A phenylalanine, set on a helix among isoleucines and serines, marks a hydrophobic patch on a PqqD family protein from Streptococcus. Acidic residues lie around this site, and the binder is a 113-residue nanobody. Every structure and outcome described here comes from computation, and none from measurement.

Target sequence: MKEHFIIKGKRDFIVDKVADEYIGYDRLDLEYYAFDEIGAEILYCISKNLSLEKIVELLQQDYEVSNEDCKQSIVSFLEETPILHIIYANLVKSDLYLHLKPFREEK

Starting nanobody: DVQLVESGGGLVQPGGSLRLSCAASESIISLNSMAWYRQGPGEQRELVAVIYSHRKTEYADSVKGRFTISRDNAKNMVYLLMSNLRPEDTAVYYCNRYNADPWGQGTQVTVSS

Numbering runs sequentially along each chain, without an antibody scheme. At the start, binder Leu31 in CDR1 rests against target Phe77, Ile38, Ile42 and Ser73, while binder Arg55 in CDR2 forms a salt bridge with target Glu21. Each round edits the current lead, the best nanobody so far.

## Round 1

Glu26Tyr + Ile28Leu + Asn32His outperforms the starting design in silico by a wide margin. All three edits lie in CDR1. Binder Glu26 sits near the like charge of target Glu64, whereas tyrosine packs against target Val65 and Asp69 and hydrogen-bonds to Ser73 and the Asp69 backbone. Binder Ile28 touches only target Val65, but leucine, branching farther from the backbone, also reaches Ile38, Tyr63, Cys70 and Ser73. Binder His32 keeps a hydrogen bond to target Ser73, gives up the one to its backbone and gains one to Ser76.

Less repulsion and fuller packing probably both help, though no edit is isolated. All three are carried forward.

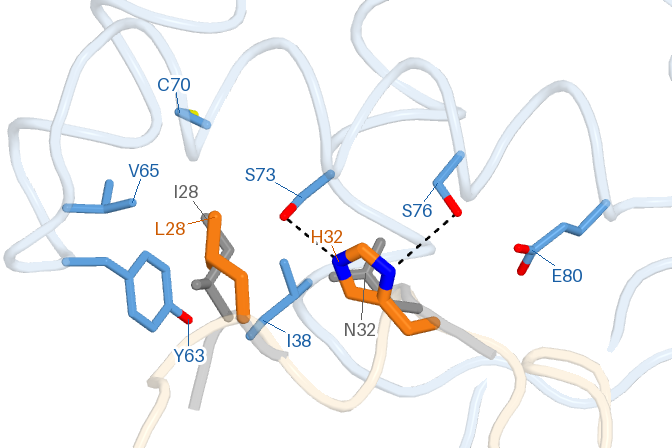
Ile28Leu and Asn32His beside target Ile38, Tyr63, Val65, Ser73 and Ser76, with old side chains gray, new ones orange and target residues blue. Here and below, any dashes link polar atoms that lie close in one sampled model; the text follows the consensus of the predictions, so the two can differ.

## Round 2

With Ser33Gly + Lys56Arg + Asn99Gly, the nanobody outperforms the current lead in silico. In CDR1, Ser33 hydrogen-bonds to target Glu80, and glycine does so through its backbone. In CDR2, Arg56 preserves lysine's salt bridge with target Glu31, while CDR3 position 99 makes no lasting contact before or after. Such similar contacts do not explain the gain. This variant becomes the current lead.

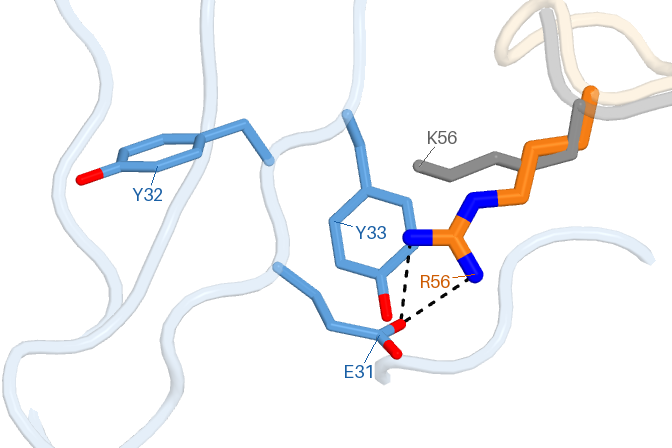
Lys56Arg beside target Glu31, Tyr32 and Tyr33.

## Round 3

Tyr26Lys + Leu28Trp + Arg56Leu underperforms heavily in silico and is set aside. The variant has no reliable predicted placement, so its contacts are unknown. Tryptophan may be too large for binder Leu28's niche between target Ile38 and Val65. The other edits remove the ring lying against target Asp69 and the charge paired with target Glu31.

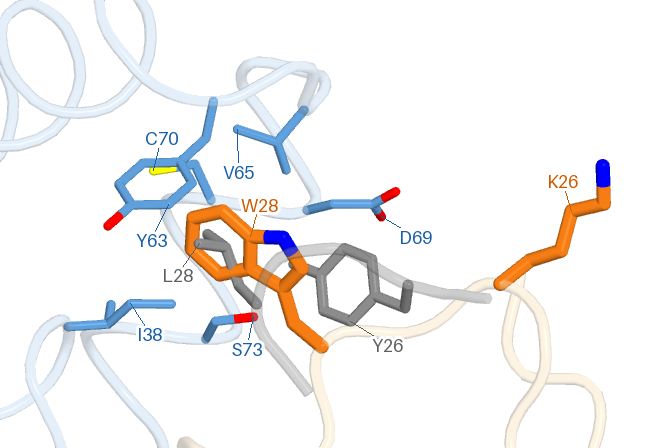
Leu28Trp and Tyr26Lys near target Ile38, Tyr63, Val65 and Asp69.

## Round 4

Ser27Asn + Leu31Phe + Ser53Gly greatly underperforms the current lead in silico, with no dependable model of the complex. In the lead, binder Ser27 hydrogen-bonds to the target Glu64 backbone, and binder Ser53 to target Glu80. Glycine lacks serine's hydroxyl, and phenylalanine may crowd target Ile42 and Phe77, where leucine fits.

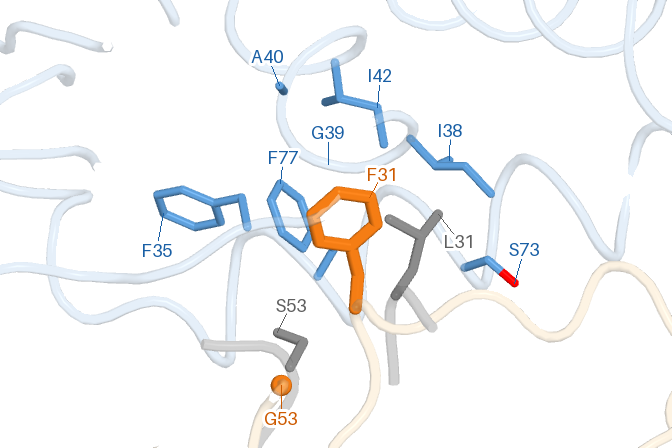
Leu31Phe and Ser53Gly, overlaid on the lead's pose, near target Phe35, Ile38, Ile42 and Phe77.

## Round 5

The combination His32Tyr + Gly33Ser + Arg56Lys underperforms in silico. Binder Tyr32 still hydrogen-bonds to target Ser73 but only packs against Ser76, suggesting that histidine better suits these hydroxyls. Binder Ser33 bonds to target Glu80, and binder Lys56 keeps the bridge to target Glu31 while touching Tyr33. These two reversions undo part of round 2 and may share responsibility. The lead stays.

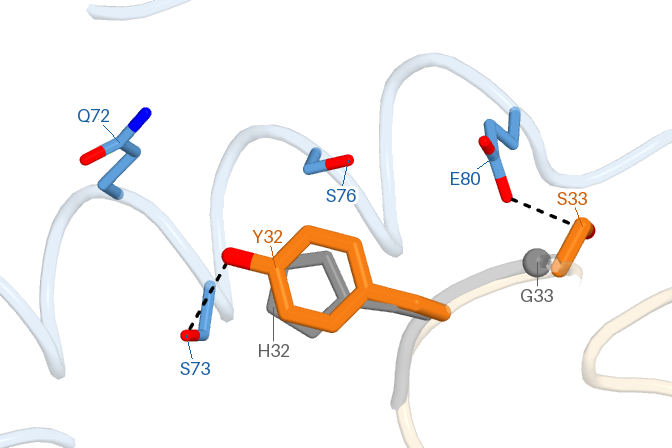
His32Tyr and Gly33Ser beside target Gln72, Ser73, Ser76 and Glu80.

## Round 6

In silico, Leu28Ile + His32Tyr + Arg56Lys underperforms by a large margin. Binder position 28 retreats to touching target Val65 alone, Tyr32 lacks the hydrogen bond to target Ser76, and Lys56 has no stable partner. Even the unedited binder Tyr26 loses its hydrogen bonds and its packing against target Asp69.

Round 5 shares two of these edits and suffers less, which points toward Leu28Ile, although position 33 also differs. Leucine may help seat the surrounding loop.

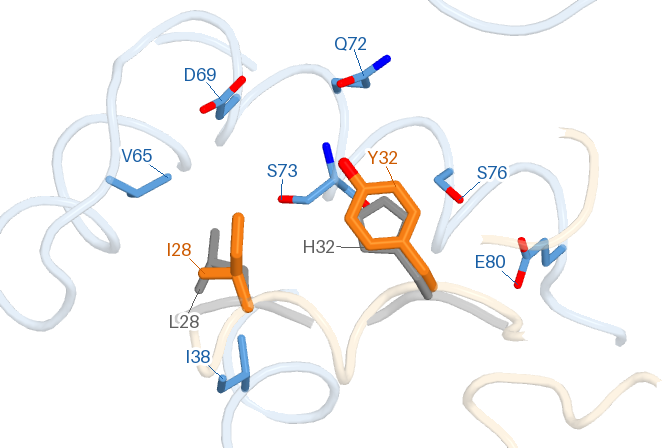
His32Tyr and Leu28Ile near target Ile38, Val65, Ser73 and Ser76.

## Round 7

Tyr26Ile + Ser53Arg + His54Ile strongly underperforms in silico, leaving the nanobody's position uncertain. In the lead, binder His54 lies against target Tyr33 and Pro82 and hydrogen-bonds to the Glu80 backbone. An isoleucine side chain can make neither that bond nor those of binder Tyr26. Arginine complements target Glu80 in charge but may be too long for serine's place.

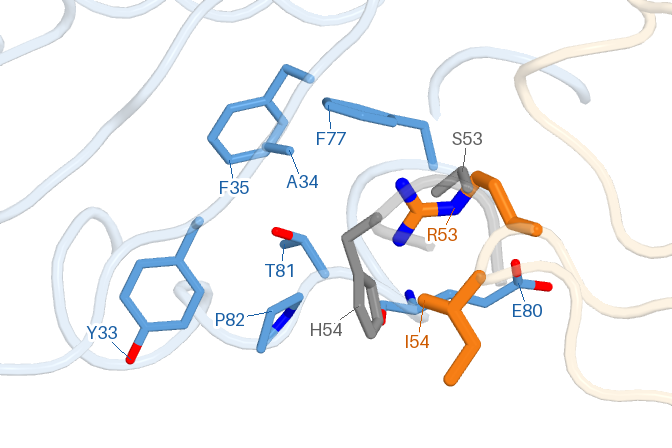
Ser53Arg and His54Ile near target Tyr33, Glu80 and Pro82.

## Round 8

A nanobody carrying Ser27Asn + Leu31Gln + Ser53Arg underperforms severely in silico. No trustworthy pose emerges, so any explanation rests on the lead's contacts. Glutamine would put a polar amide against target Ile38, Ile42 and Phe77, and both serine edits enlarge residues that hydrogen-bond at short reach.

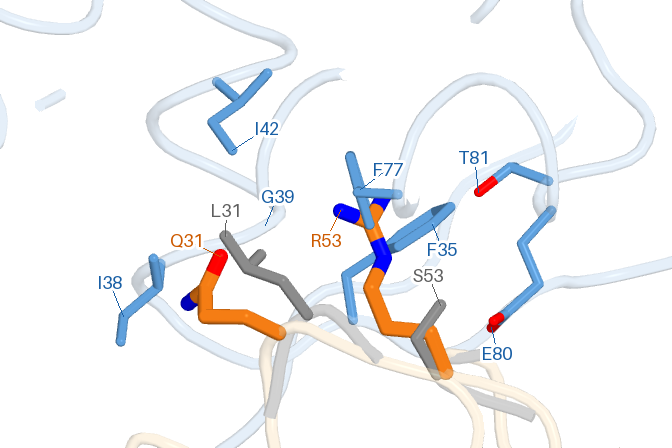
Leu31Gln and Ser53Arg, superimposed on the lead's pose, near target Ile38, Ile42, Phe77 and Glu80.

## Round 9

Tyr26Leu + Leu31Val + Gly33Ser underperforms the current lead by far in silico and cannot be placed with confidence. Valine is hydrophobic but may be too short to span target Ile38 and Phe77. Leucine at binder position 26 also lacks a hydroxyl to offer target Ser73.

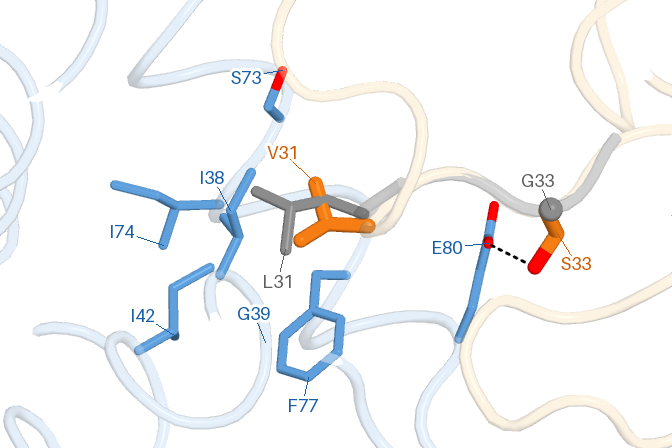
Leu31Val and Gly33Ser near target Ile38, Ile42, Phe77 and Glu80.

## Round 10

Restoring starting residues through Tyr26Glu + Leu28Ile + Gly33Ser gives a design that underperforms sharply in silico. Its arrangement on the target is unresolved. Glutamate plausibly revives the repulsion from target Glu64, and isoleucine packs less extensively than leucine in the earlier models.

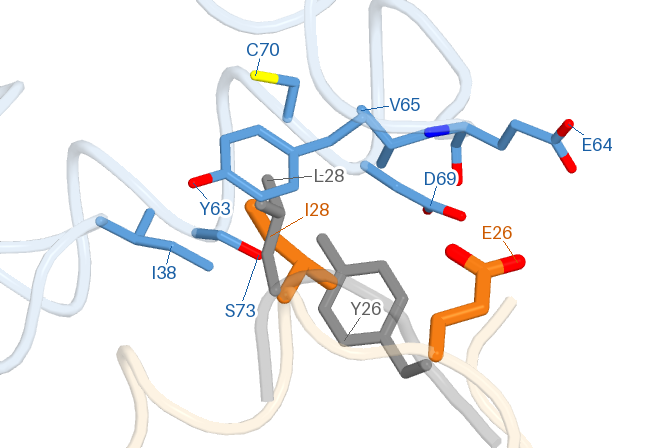
Leu28Ile and Tyr26Glu near target Tyr63, Glu64, Val65 and Asp69.

## Round 11

Tyr26His + His54Gln + Arg97Ser underperforms greatly in silico. Binder His26 still touches target Asp69 and bonds to Ser73, but loses Val65 and the Asp69 backbone bond. Binder Gln54 stays against target Pro82, trades Tyr33 for Phe35 and drops the Glu80 backbone bond. In CDR3, Ser97 loses arginine's hydrogen bond to target Gln72. The bridge from binder Arg56 to target Glu31 also disappears, so the cost may be spread across all three loops.

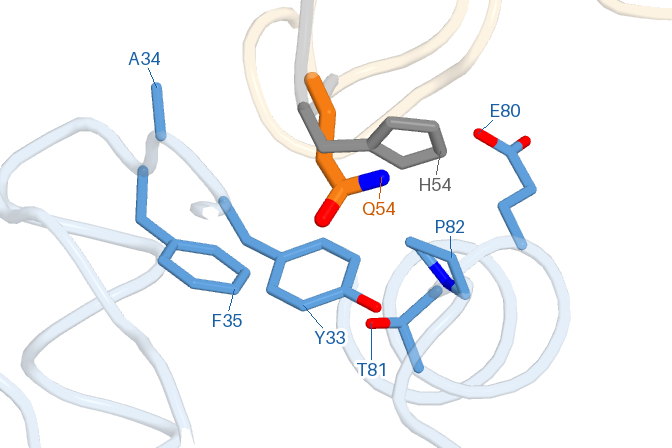
His54Gln beside target Tyr33, Phe35, Glu80 and Pro82.

## Round 12

Against the unchanged lead, Tyr26Trp + Ser27Thr + Arg56Tyr underperforms heavily in silico. Binder Trp26 holds none of tyrosine's contacts, suggesting that an aromatic ring alone is insufficient. Binder Thr27 merely grazes target Tyr63 and Glu64, where serine packs and bonds. Binder Tyr56 touches target Tyr33 but replaces the Glu31 salt bridge with a hydrogen bond.

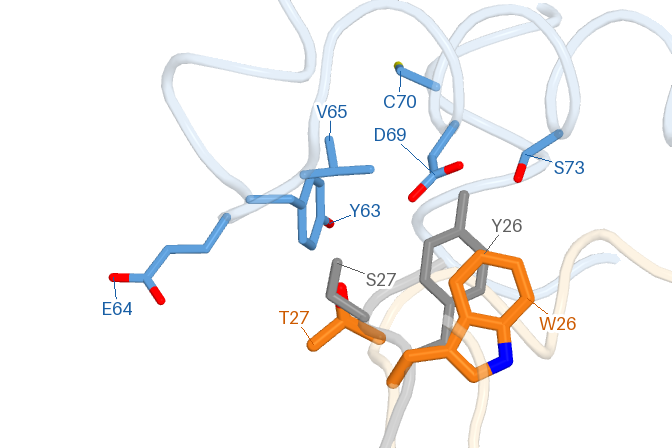
Ser27Thr and Tyr26Trp near target Tyr63, Glu64, Val65 and Asp69.

## Round 13

Ser27Tyr + Gly33Asn + Arg55Asn underperforms by a wide margin in silico and yields no convincing complex. Asparagine at binder position 55 cannot form the salt bridge with target Glu21. The other edits add bulk where CDR1 approaches target Tyr63 and Glu80, which may displace the loop.

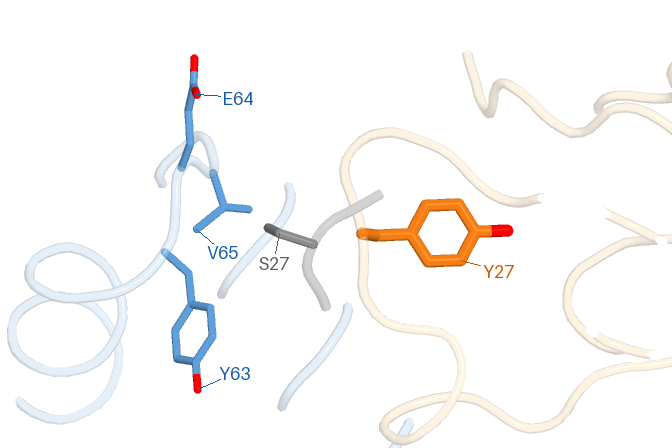
Ser27Tyr, overlaid on the lead's pose, beside target Tyr63, Glu64 and Val65.

## Round 14

In silico, Ser27Phe + Tyr52Trp + Ser53Asp underperforms severely, and its docking is uncertain. Aspartate would set a negative charge beside target Glu80, while phenylalanine cannot supply serine's hydroxyl near the target Glu64 backbone. Binder Tyr52 only brushes target Glu80, so the contacts say little about its replacement.

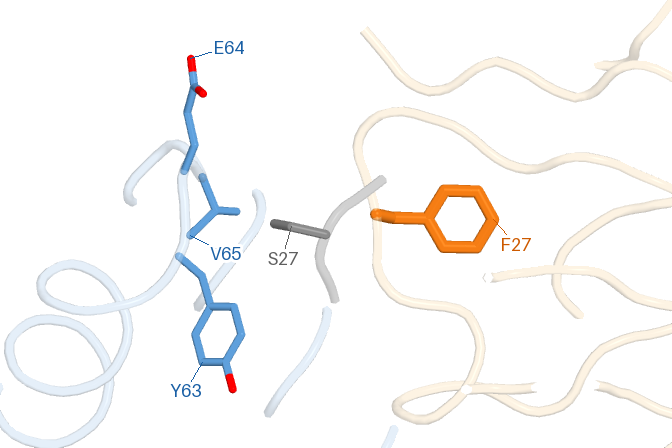
Ser27Phe, superimposed on the lead's pose, beside target Tyr63, Glu64 and Val65.

## Round 15

Ser27Gly + Leu28Ile + Leu31Phe strongly underperforms in silico, without a reliable pose. Glycine removes the side chain lying against target Tyr63. Both leucine replacements remain hydrophobic, so any harm they do probably comes from a poorer match of shape around target Ile38.

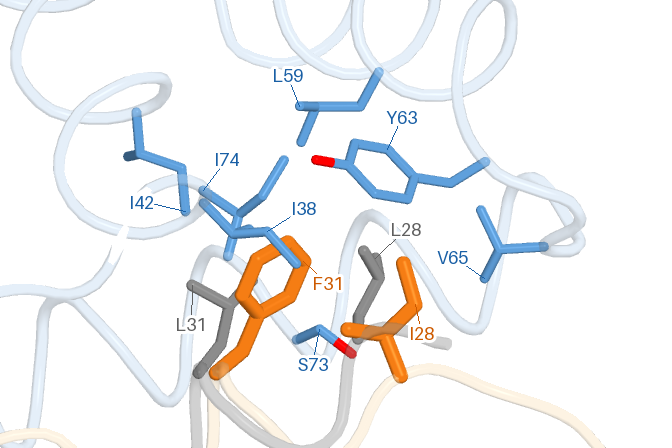
Leu31Phe and Leu28Ile near target Ile38, Ile42, Tyr63 and Val65.

## Round 16

With Ser53Asn + His54Ile + Arg56Ala, the design underperforms the current lead by a large margin in silico. Its new contacts cannot be assigned confidently. The edits may disrupt CDR2's hydrogen bonds to target Glu80, and alanine cannot pair with target Glu31.

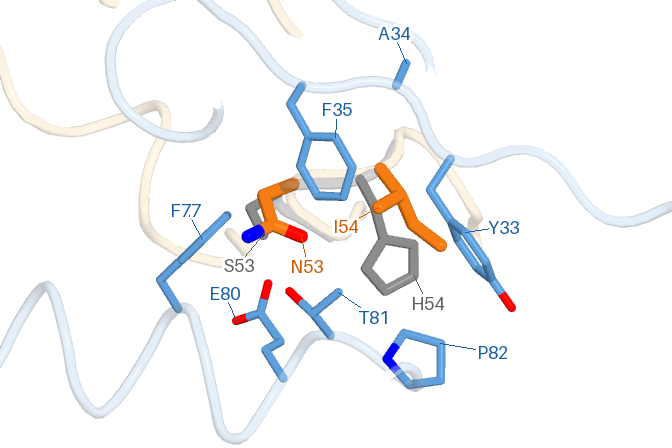
His54Ile and Ser53Asn, overlaid on the lead's pose, near target Tyr33, Glu80 and Pro82.

## What the predictions favor

The best design comes from round 2 and carries Glu26Tyr + Ile28Leu + Asn32His + Ser33Gly + Lys56Arg + Asn99Gly. It far outperforms the start in silico, and its interface is predicted with moderate confidence.

Final nanobody: DVQLVESGGGLVQPGGSLRLSCAASYSLISLHGMAWYRQGPGEQRELVAVIYSHRRTEYADSVKGRFTISRDNAKNMVYLLMSNLRPEDTAVYYCNRYGADPWGQGTQVTVSS

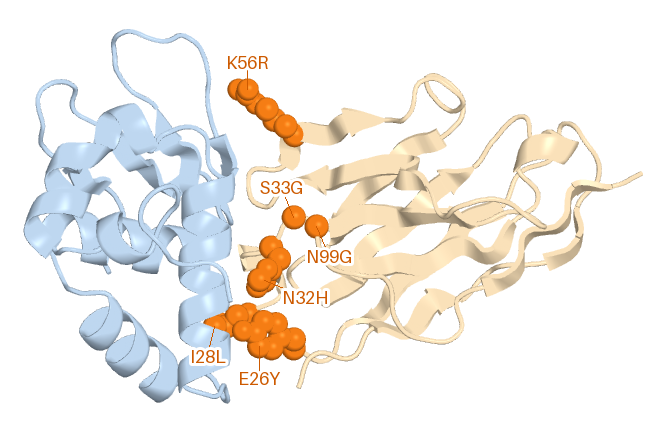
The whole final complex, with the target pale blue, the binder pale orange and side chains that differ from the start as orange spheres.

Because edits come in groups, preferences at single positions are inferences. In CDR1, the predictions favor leucines at 28 and 31 to cover the target's hydrophobic patch, and tyrosine at 26 to combine packing with hydrogen bonding. Around them, they favor a small polar Ser27, a His32 that bonds to target Ser73 and Ser76, and Gly33 beside target Glu80. Binder Ser30 bonds to target Asp36 but is never varied.

Elsewhere, the favored side chains are hydrogen-bond donors and cations: binder Ser53 and His54 for target Glu80, binder Arg55 and Arg56 for target Glu21 and Glu31, and binder Arg97 for target Gln72. The predictions argue against acids at binder positions 26 and 53, added bulk at 27 and 53, reshaping either leucine, and removing the positive charges that face the target's glutamates.